How does a binder grip a surface where greasy side chains lie among charged and polar ones? This site on an HxlR family transcriptional regulator from Pseudomonadota is largely helical, and covering its leucines and prolines means also accommodating aspartate, glutamine and arginine. Nothing here rests on a binding experiment; structures and outcomes alike are computed.

The target: MTAGQKCPVETTVDVTGGKWKPMIIYRLLDGPRRFGELRRLVGDPSQRSLTMQLRELEADGIVDREVFAEVPPRVEYSLTPFGQTLAPVLIAMRDWGIAFQKRRSQSEACLR

The starting nanobody: EVQLLESGGGLVQPGGSLRLSCAASGFTFRRYPMSWVRQAPGKGPEWVSGISGSGRSTYYADSVKGRFTISRDNSKNTLYLQMNSLRAEDTAVYYCARVGLDSSGYIVIYRGQGTLVTVSS

Predicted complex (target, then binder):
Amino acid sequence: MTAGQKCPVETTVDVTGGKWKPMIIYRLLDGPRRFGELRRLVGDPSQRSLTMQLRELEADGIVDREVFAEVPPRVEYSLTPFGQTLAPVLIAMRDWGIAFQKRRSQSEACLR
Amino acid sequence: EVQLLESGGGLVQPGGSLRLSCAASGFTFRRYPMSWVRQAPGKGPEWVSGISGSGRSTYYADSVKGRFTISRDNSKNTLYLQMNSLRAEDTAVYYCARVGLDSSGYIVIYRGQGTLVTVSS
Repeated sequence: MTAGQKCPVETTVDVTGGKWKPMIIYRLLDGPRRFGELRRLVGDPSQRSLTMQLRELEADGIVDREVFAEVPPRVEYSLTPFGQTLAPVLIAMRDWGIAFQKRRSQSEACLR
Repeated sequence: EVQLLESGGGLVQPGGSLRLSCAASGFTFRRYPMSWVRQAPGKGPEWVSGISGSGRSTYYADSVKGRFTISRDNSKNTLYLQMNSLRAEDTAVYYCARVGLDSSGYIVIYRGQGTLVTVSS
């Protein structure tokens, strides 16, 4: 009865993966961001691309969008508490990446 | 410096209630989502509940839905967990927690020293 169900690792990749989503999640760990600030922090994706990524993260319950009553209105994006549970996943990915980079540098397999 | 201090734990009979508090300082409390995490003796940490920075959105583990209510008072920098209909399996040390980045950009998980809840006949 598991036909059509994904491996949990695949589910995590689907939710967090791609060109922009990991950096979006990372930048929101340190608090809420407005759209323009977030766009700059993640490497200047197009406005359409960032909007789509944020909608997908919101639909998956990872990102929360809040509108504050000001003139003009202020819109902020933040991680949900469930989205924050991805922090250990991001830590593990970073630590593995650091070890991998160090191993390649020590082996001098490329140019050094 | 981020500080979190849990309180309100104690001994309670099954079916009873407790209200936990978490006093926060050293950061802009209203900006950050907060969570309650518990650790039963001999077990790993278990996420219990979470709340958005504004308090607008709340989240619960299936094991506590309908029995626990998370809330916050951003004017007092305080996080709460109202626990009703307590069961023996709710026995644990309860921690409030916040995720963020340190000054070097590394991911940090902040929590206090915890408050013990014991549910026993």

Residues are numbered sequentially along each chain, without an antibody numbering scheme. Every replacement is in the binder, whose recognition loops are CDR1, CDR2 and CDR3. Each variant is made from and compared with the reference, the best design so far.

## New rings in three loops

What follows from Tyr32His + Tyr59His + Leu101Phe? The variant is inferior by the score. In the reference, binder Tyr32 hydrogen-bonds to the backbone of target Asp30, Tyr59 rests on target Thr80 and Pro81, and Leu101 lies against target Tyr26, Leu29 and Asp30. The variant cannot be placed reliably, so we cannot tell which contact suffers.

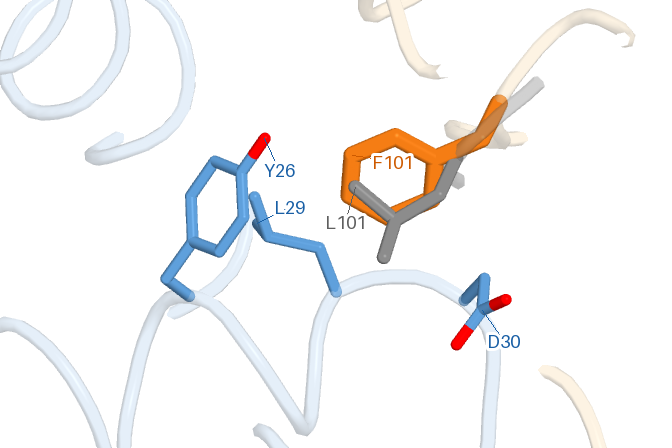
Leu101Phe beside target Tyr26, Leu29 and Asp30, with the old side chain gray, the new one orange and target residues blue. Throughout, dashed lines are the polar contacts of just the one model drawn; only those that persist from model to model count as bonds in the text.

## Leucine at 59, histidine at 107

Does Tyr59Leu + Ile107His change the outlook? It scores about level, and the reference stays. Ile107 in CDR3 covers a hydrophobic patch formed by target Tyr26, Leu29, Ala87, Leu90 and Ile91. Histidine keeps part of that packing and hydrogen-bonds to target Tyr26 and Asp30, while binder Leu59 meets target Pro81 and Phe82. The binder shifts and loses hydrogen bonds from its Tyr32 and Ser54, so gains and losses may cancel.

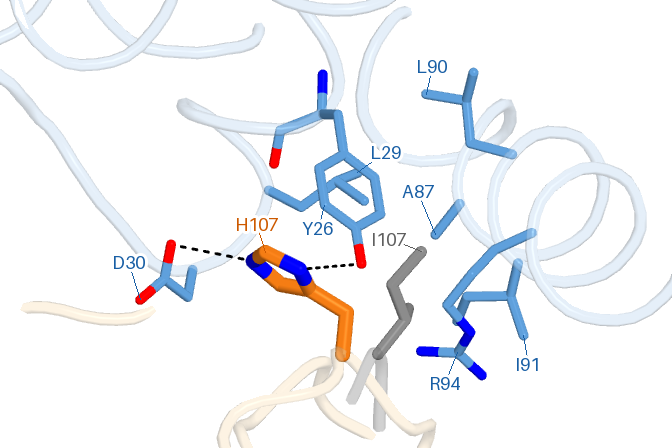
Ile107His among target Tyr26, Leu29, Asp30, Ile91 and Arg94.

## Enlarging small residues

How does Pro33Tyr + Ser54Lys + Gly105Val fare? It is expected to hurt. Originally, Pro33 in CDR1 touches target Pro81 and Gln84, Ser54 in CDR2 hydrogen-bonds to target Glu66, and the backbone of Gly105 in CDR3 bonds to target Tyr26. All three residues grow, making crowding plausible, but no dependable arrangement emerges to confirm it.

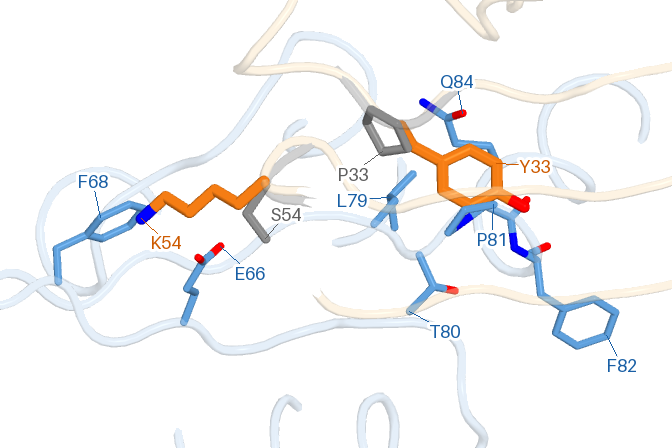
Pro33Tyr and Ser54Lys, laid onto the earlier design's pose, near target Glu66, Pro81 and Gln84.

## Charges in CDR1 and CDR3

What would you expect of Arg31Lys + Tyr32Arg + Tyr106Asp? The score is essentially unchanged, and the replacements are dropped. Lysine keeps arginine's contact with target Pro32. Binder Arg32 adds a salt bridge to target Asp30, and Asp106 trades packing on target Arg94 for another. Such pairs may only just repay the cost of drawing charges away from water.

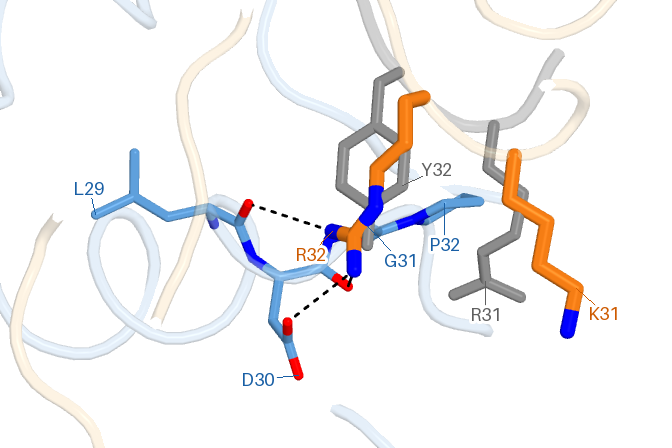
Tyr32Arg and Arg31Lys with target Leu29, Asp30, Gly31 and Pro32.

## An acid and an isomer

Where does Leu101Asp + Ile107Leu land? By the score it is inferior. Both original CDR3 residues pack against target Tyr26 and Leu29, and the variant's placement is uncertain. Aspartate would replace a greasy contact with a negative charge beside target Asp30, a likely penalty, although the altered branching at 107 could also matter.

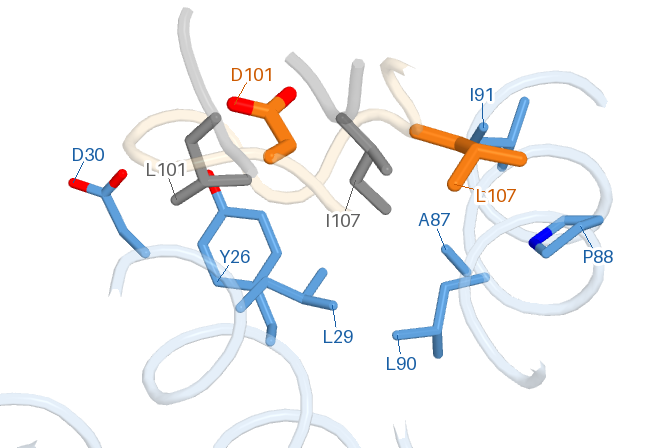
Ile107Leu and Leu101Asp, overlaid on the earlier design's pose, near target Tyr26, Leu29, Asp30 and Ile91.

## Trimming two side chains

What does Ile51Val + Tyr106Gly do? This variant is superior by the score and becomes the reference. Position 51 in CDR2 only grazes target Pro81 with either residue, and glycine at 106 gives up most of tyrosine's contact with target Arg94. The contacts do not explain the gain; perhaps glycine lets CDR3 settle more comfortably.

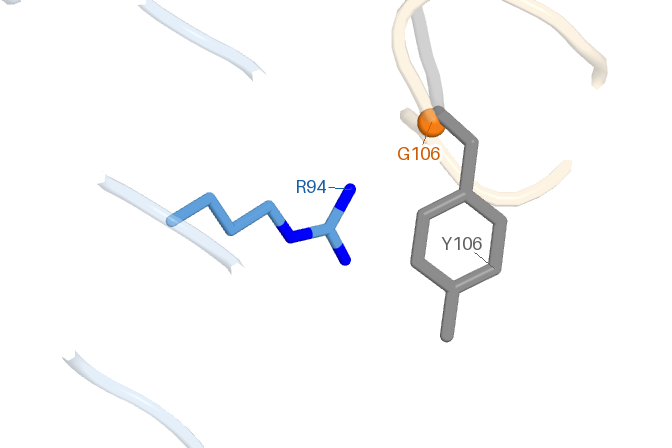
Tyr106Gly next to target Arg94.

## Rings at 33, 54 and 105

Is Pro33His + Ser54His + Gly105Phe expected to help or hurt? It is expected to hurt greatly. The reference uses these positions to reach target Pro81, Gln84, Glu66 and Tyr26, whereas the variant finds no convincing fit. Glycine permits backbone shapes that other residues resist, so losing Gly105 may contribute, but the same three positions have again changed together.

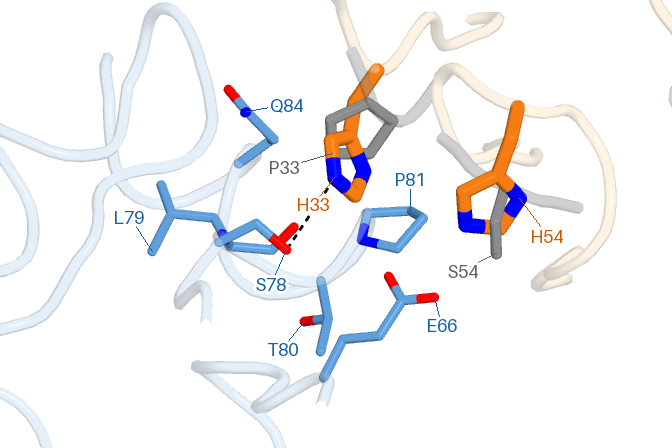
Pro33His and Ser54His near target Glu66, Leu79, Pro81 and Gln84.

## Branched chains and a glutamate

What about Pro33Ile + Leu101Glu + Ile109Leu? The result is far inferior by the score. In the reference, Ile109 of CDR3 leans on target Pro88, Pro33 on target Pro81 and Gln84, and Leu101 on the patch around target Asp30. The new contacts cannot be trusted, but repulsion between an acid at 101 and that aspartate is again a reasonable suspicion.

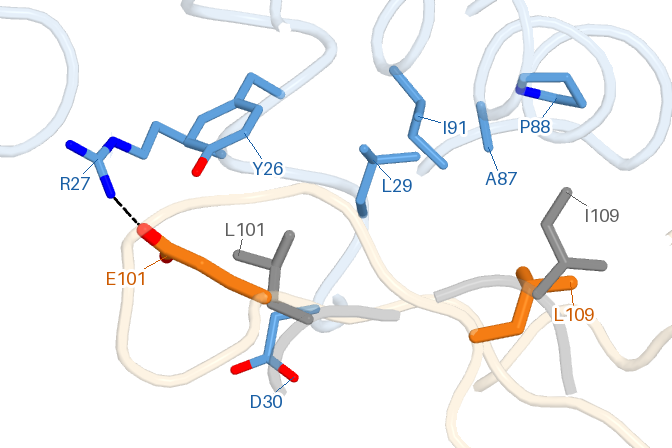
Leu101Glu and Ile109Leu with target Tyr26, Asp30, Pro88 and Ile91.

## Phenylalanine at 33, leucine at 109

How does Pro33Phe + Ile109Leu compare? It is markedly inferior by the score. The old contacts with target Pro81, Gln84 and Pro88 give way to an unresolved complex. Every variant with an aromatic ring at 33 has now fallen behind, suggesting limited room. Yet Ile109Leu is shared with the previous variant and remains a suspect too.

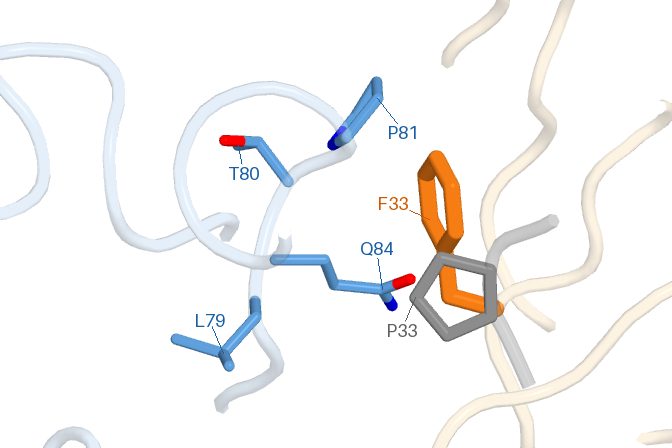
Pro33Phe beside target Leu79, Thr80, Pro81 and Gln84.

## Two phenylalanines in CDR3

What comes of Gly100Phe + Ile107Phe? The pair is expected to hurt badly. Binder Gly100 only brushes target Leu29, while Ile107 already occupies the adjoining hydrophobic patch. With both rings present, no reliable binding geometry appears. They may overfill the space or distort the loop, since a greasy surface still demands a matching shape.

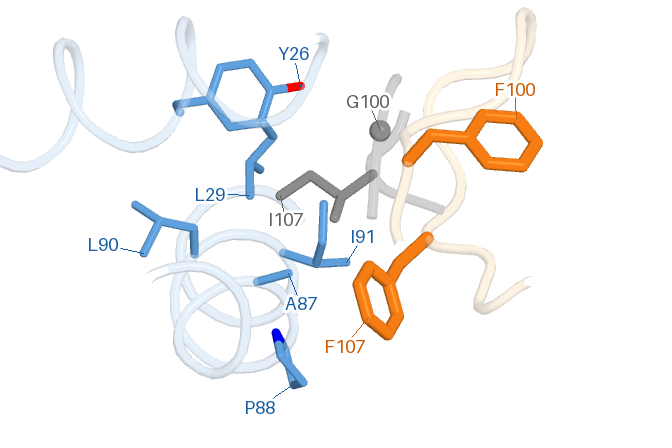
Ile107Phe and Gly100Phe near target Tyr26, Leu29, Ala87 and Ile91.

## Revisiting 51 and 106, with arginine at 104

Which way does Val51Ile + Ser104Arg + Gly106Leu go? It comes out inferior by the score. Before and after, binder position 51 skims target Pro81, position 106 skims target Arg94, and position 104 has no lasting partner. These contacts leave the decline unexplained, though added positive charge on a loop near that arginine could be unwelcome.

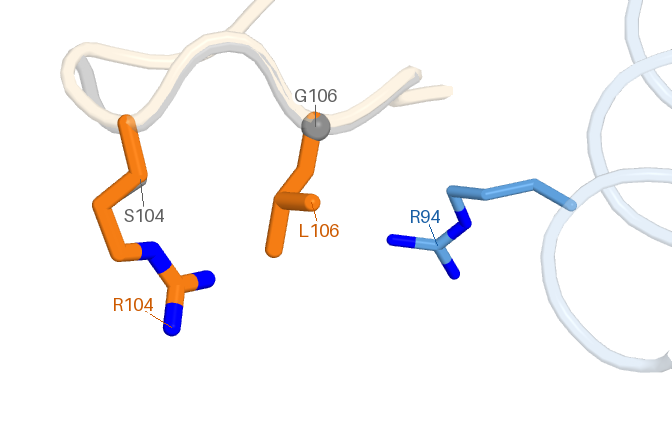
Gly106Leu and Ser104Arg with target Arg94.

## Aliphatic residues in three loops

And Pro33Ile + Val51Ile + Gly106Leu? This variant is far superior by the score, and all three replacements enter the reference. Binder Ile33 keeps proline's contacts with target Pro81 and Gln84 and also reaches Leu79. Leu106 now packs against target Arg94, while Ile51 stays marginal. Elsewhere, binder Trp47, Ser57 and Tyr59 gain contacts with target Pro88, Pro81 and Phe82, respectively, as binder Ser54, Tyr59 and Leu101 release target Glu66, Thr80 and Leu29.

The previous variant shares two of these replacements, which points toward Ile33 as a better-fitting hydrophobic residue. That remains an inference, because the previous variant also carries Ser104Arg, and Pro33Ile does not rescue the earlier combination with Leu101Glu + Ile109Leu.

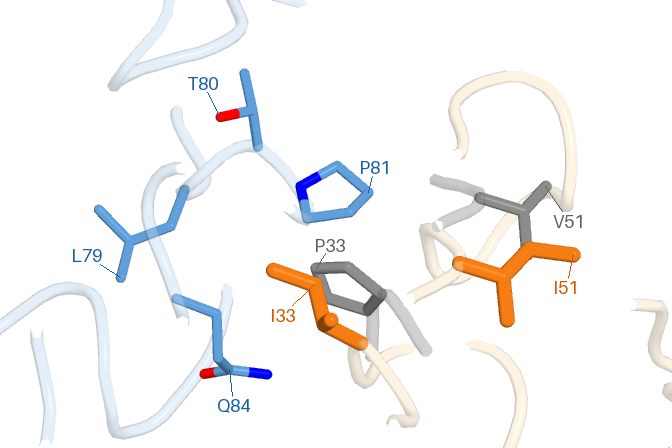
Pro33Ile and Val51Ile by target Leu79, Thr80, Pro81 and Gln84.

## More bulk in CDR2

Does Gly50Leu + Ser57Thr move the score? Hardly at all, so the reference stands. Where glycine scarcely reaches target Pro81, leucine packs against Pro81, Gln84 and Thr85, and threonine preserves serine's contact with that same proline. More contact does not automatically mean stronger predicted binding.

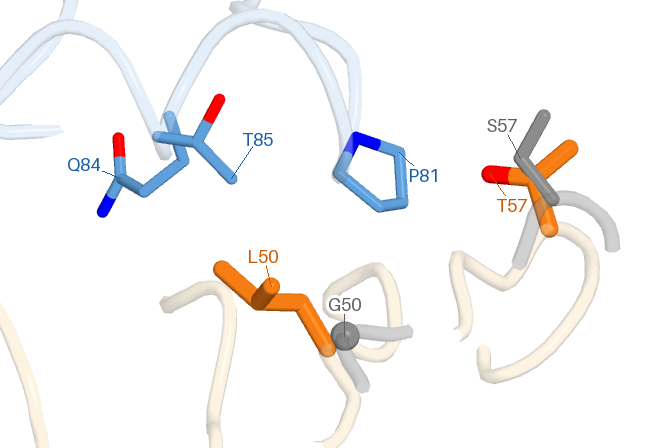
Gly50Leu and Ser57Thr with target Pro81, Gln84 and Thr85.

## Lysine, isoleucine and methionine

What is the verdict on Arg31Lys + Gly50Ile + Ile107Met? The combination is expected to hurt. In the current reference, binder Arg31 forms a salt bridge with target Glu76, which lysine loses. Met107 retains the hydrophobic patch and Ile50 adds packing on target Pro81 and Gln84. However, binder Ile33 loses target Pro81, and framework Trp47 loses target Thr85 and Pro88. The additions may come at the expense of more useful contacts.

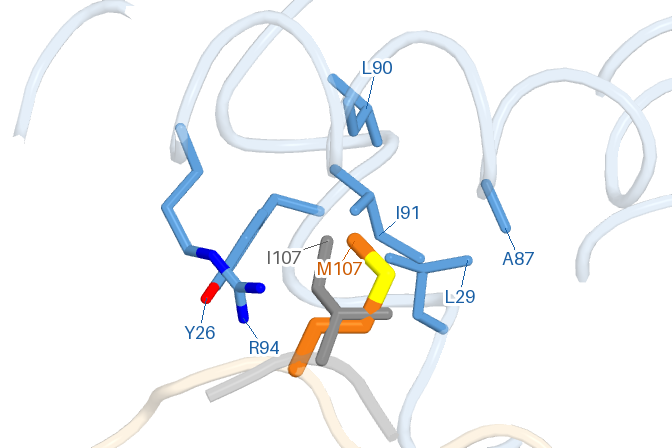
Ile107Met among target Tyr26, Leu29, Ala87, Leu90, Ile91 and Arg94.

## Lysine at 31, tyrosine at 101

How would you rank Arg31Lys + Leu101Tyr? By the score it is far inferior. Lysine again loses the bridge to target Glu76 and now hardly meets target Pro32. Binder Tyr101 still packs against target Tyr26 and Asp30, but exchanges leucine's backbone hydrogen bond to Asp30 for a bond to the backbone of Tyr26. Either replacement could be responsible, and new contacts from binder Tyr32 and Ile107 do not compensate.

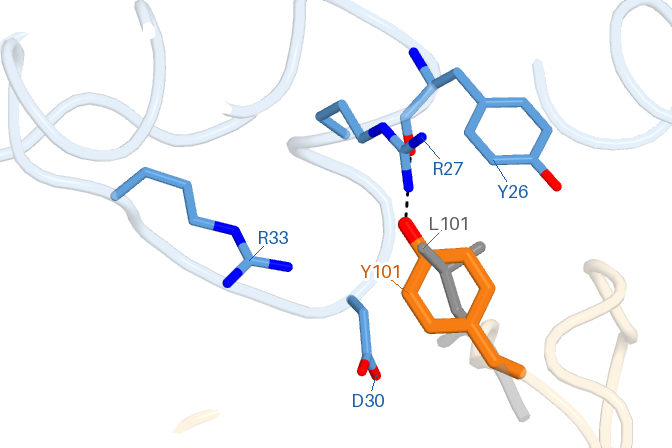
Leu101Tyr beside target Tyr26, Arg27, Asp30 and Arg33.

## Two reversions and an arginine

What happens with Tyr32Arg + Ile33Pro + Leu106Tyr? It is expected to hurt substantially. Binder Arg32 turns a faint contact into a salt bridge with target Asp30, and Tyr106 still rests on target Arg94. Proline at 33, however, loses target Leu79 and Pro81, and the contacts recently gained by binder Trp47, Ser57 and Tyr59 disappear. This supports a role for Ile33 without isolating it.

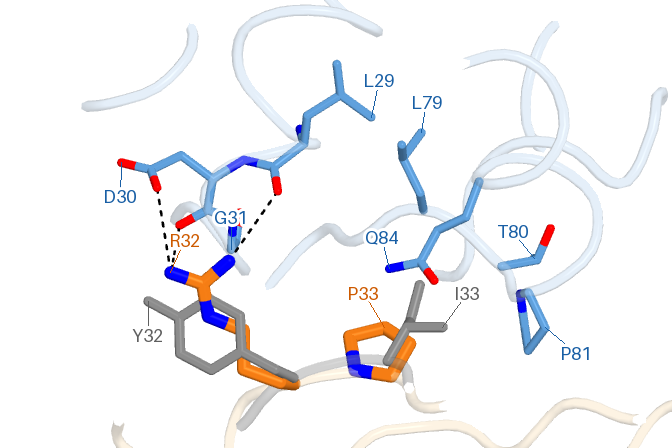
Ile33Pro and Tyr32Arg near target Asp30, Leu79, Pro81 and Gln84.

## A pair of serines

Where does Arg31Ser + Gly105Ser leave us? It is greatly inferior by the score. The reference's Arg31 engages target Pro32 and Glu76, and its Gly105 backbone bonds to target Tyr26; the variant has no trustworthy placement. Serine cannot supply the salt bridge at 31 and may restrict the backbone at 105.

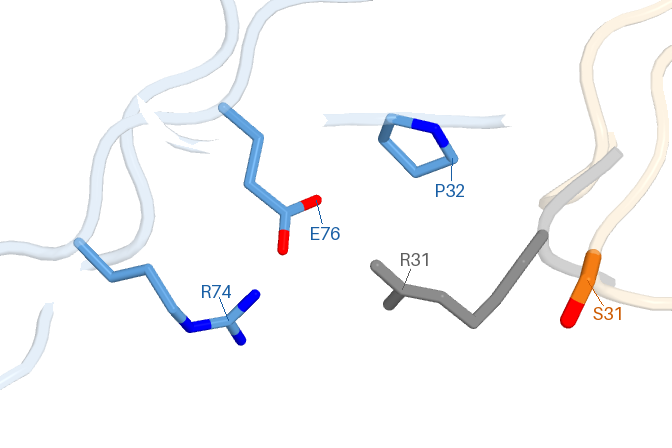
Arg31Ser with target Pro32, Arg74 and Glu76.

## What this target wants

The best design overall comes from Pro33Ile + Val51Ile + Gly106Leu. Because position 51 has reverted, it differs from the start only by Pro33Ile + Tyr106Leu. It is far superior to the start by the score, and its interface is predicted with moderate confidence.

Its sequence: EVQLLESGGGLVQPGGSLRLSCAASGFTFRRYIMSWVRQAPGKGPEWVSGISGSGRSTYYADSVKGRFTISRDNSKNTLYLQMNSLRAEDTAVYYCARVGLDSSGLIVIYRGQGTLVTVSS

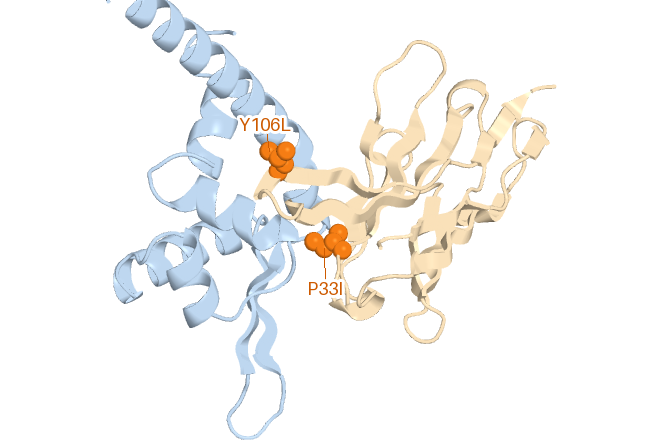
The whole final complex, with the target pale blue, the binder pale orange and side chains that differ from the start as orange spheres.

The predictions favor medium-sized aliphatic side chains at the heart of the interface: Ile33 against target Leu79, Pro81 and Gln84, Leu101 against target Tyr26 and Asp30, and Ile107 over target Tyr26, Leu29, Leu90 and Ile91. Binder Trp47, Tyr59, Val99 and Ile109 extend that packing. They also favor keeping Arg31 for target Glu76 and Gly105 for its backbone bond to target Tyr26. Leu106 suits target Arg94 in this design, though that position's preference seems to depend on context.

Combinations bearing aromatic rings at 33, acids or rings at 101, or anything larger than glycine at 105 are disfavored wherever tried, as are those that break the bridge from Arg31. Extra salt bridges at 32 and 106 and extra bulk at 50 bring no net predicted gain. Since every variant changes several residues, each of these preferences is an inference from combinations.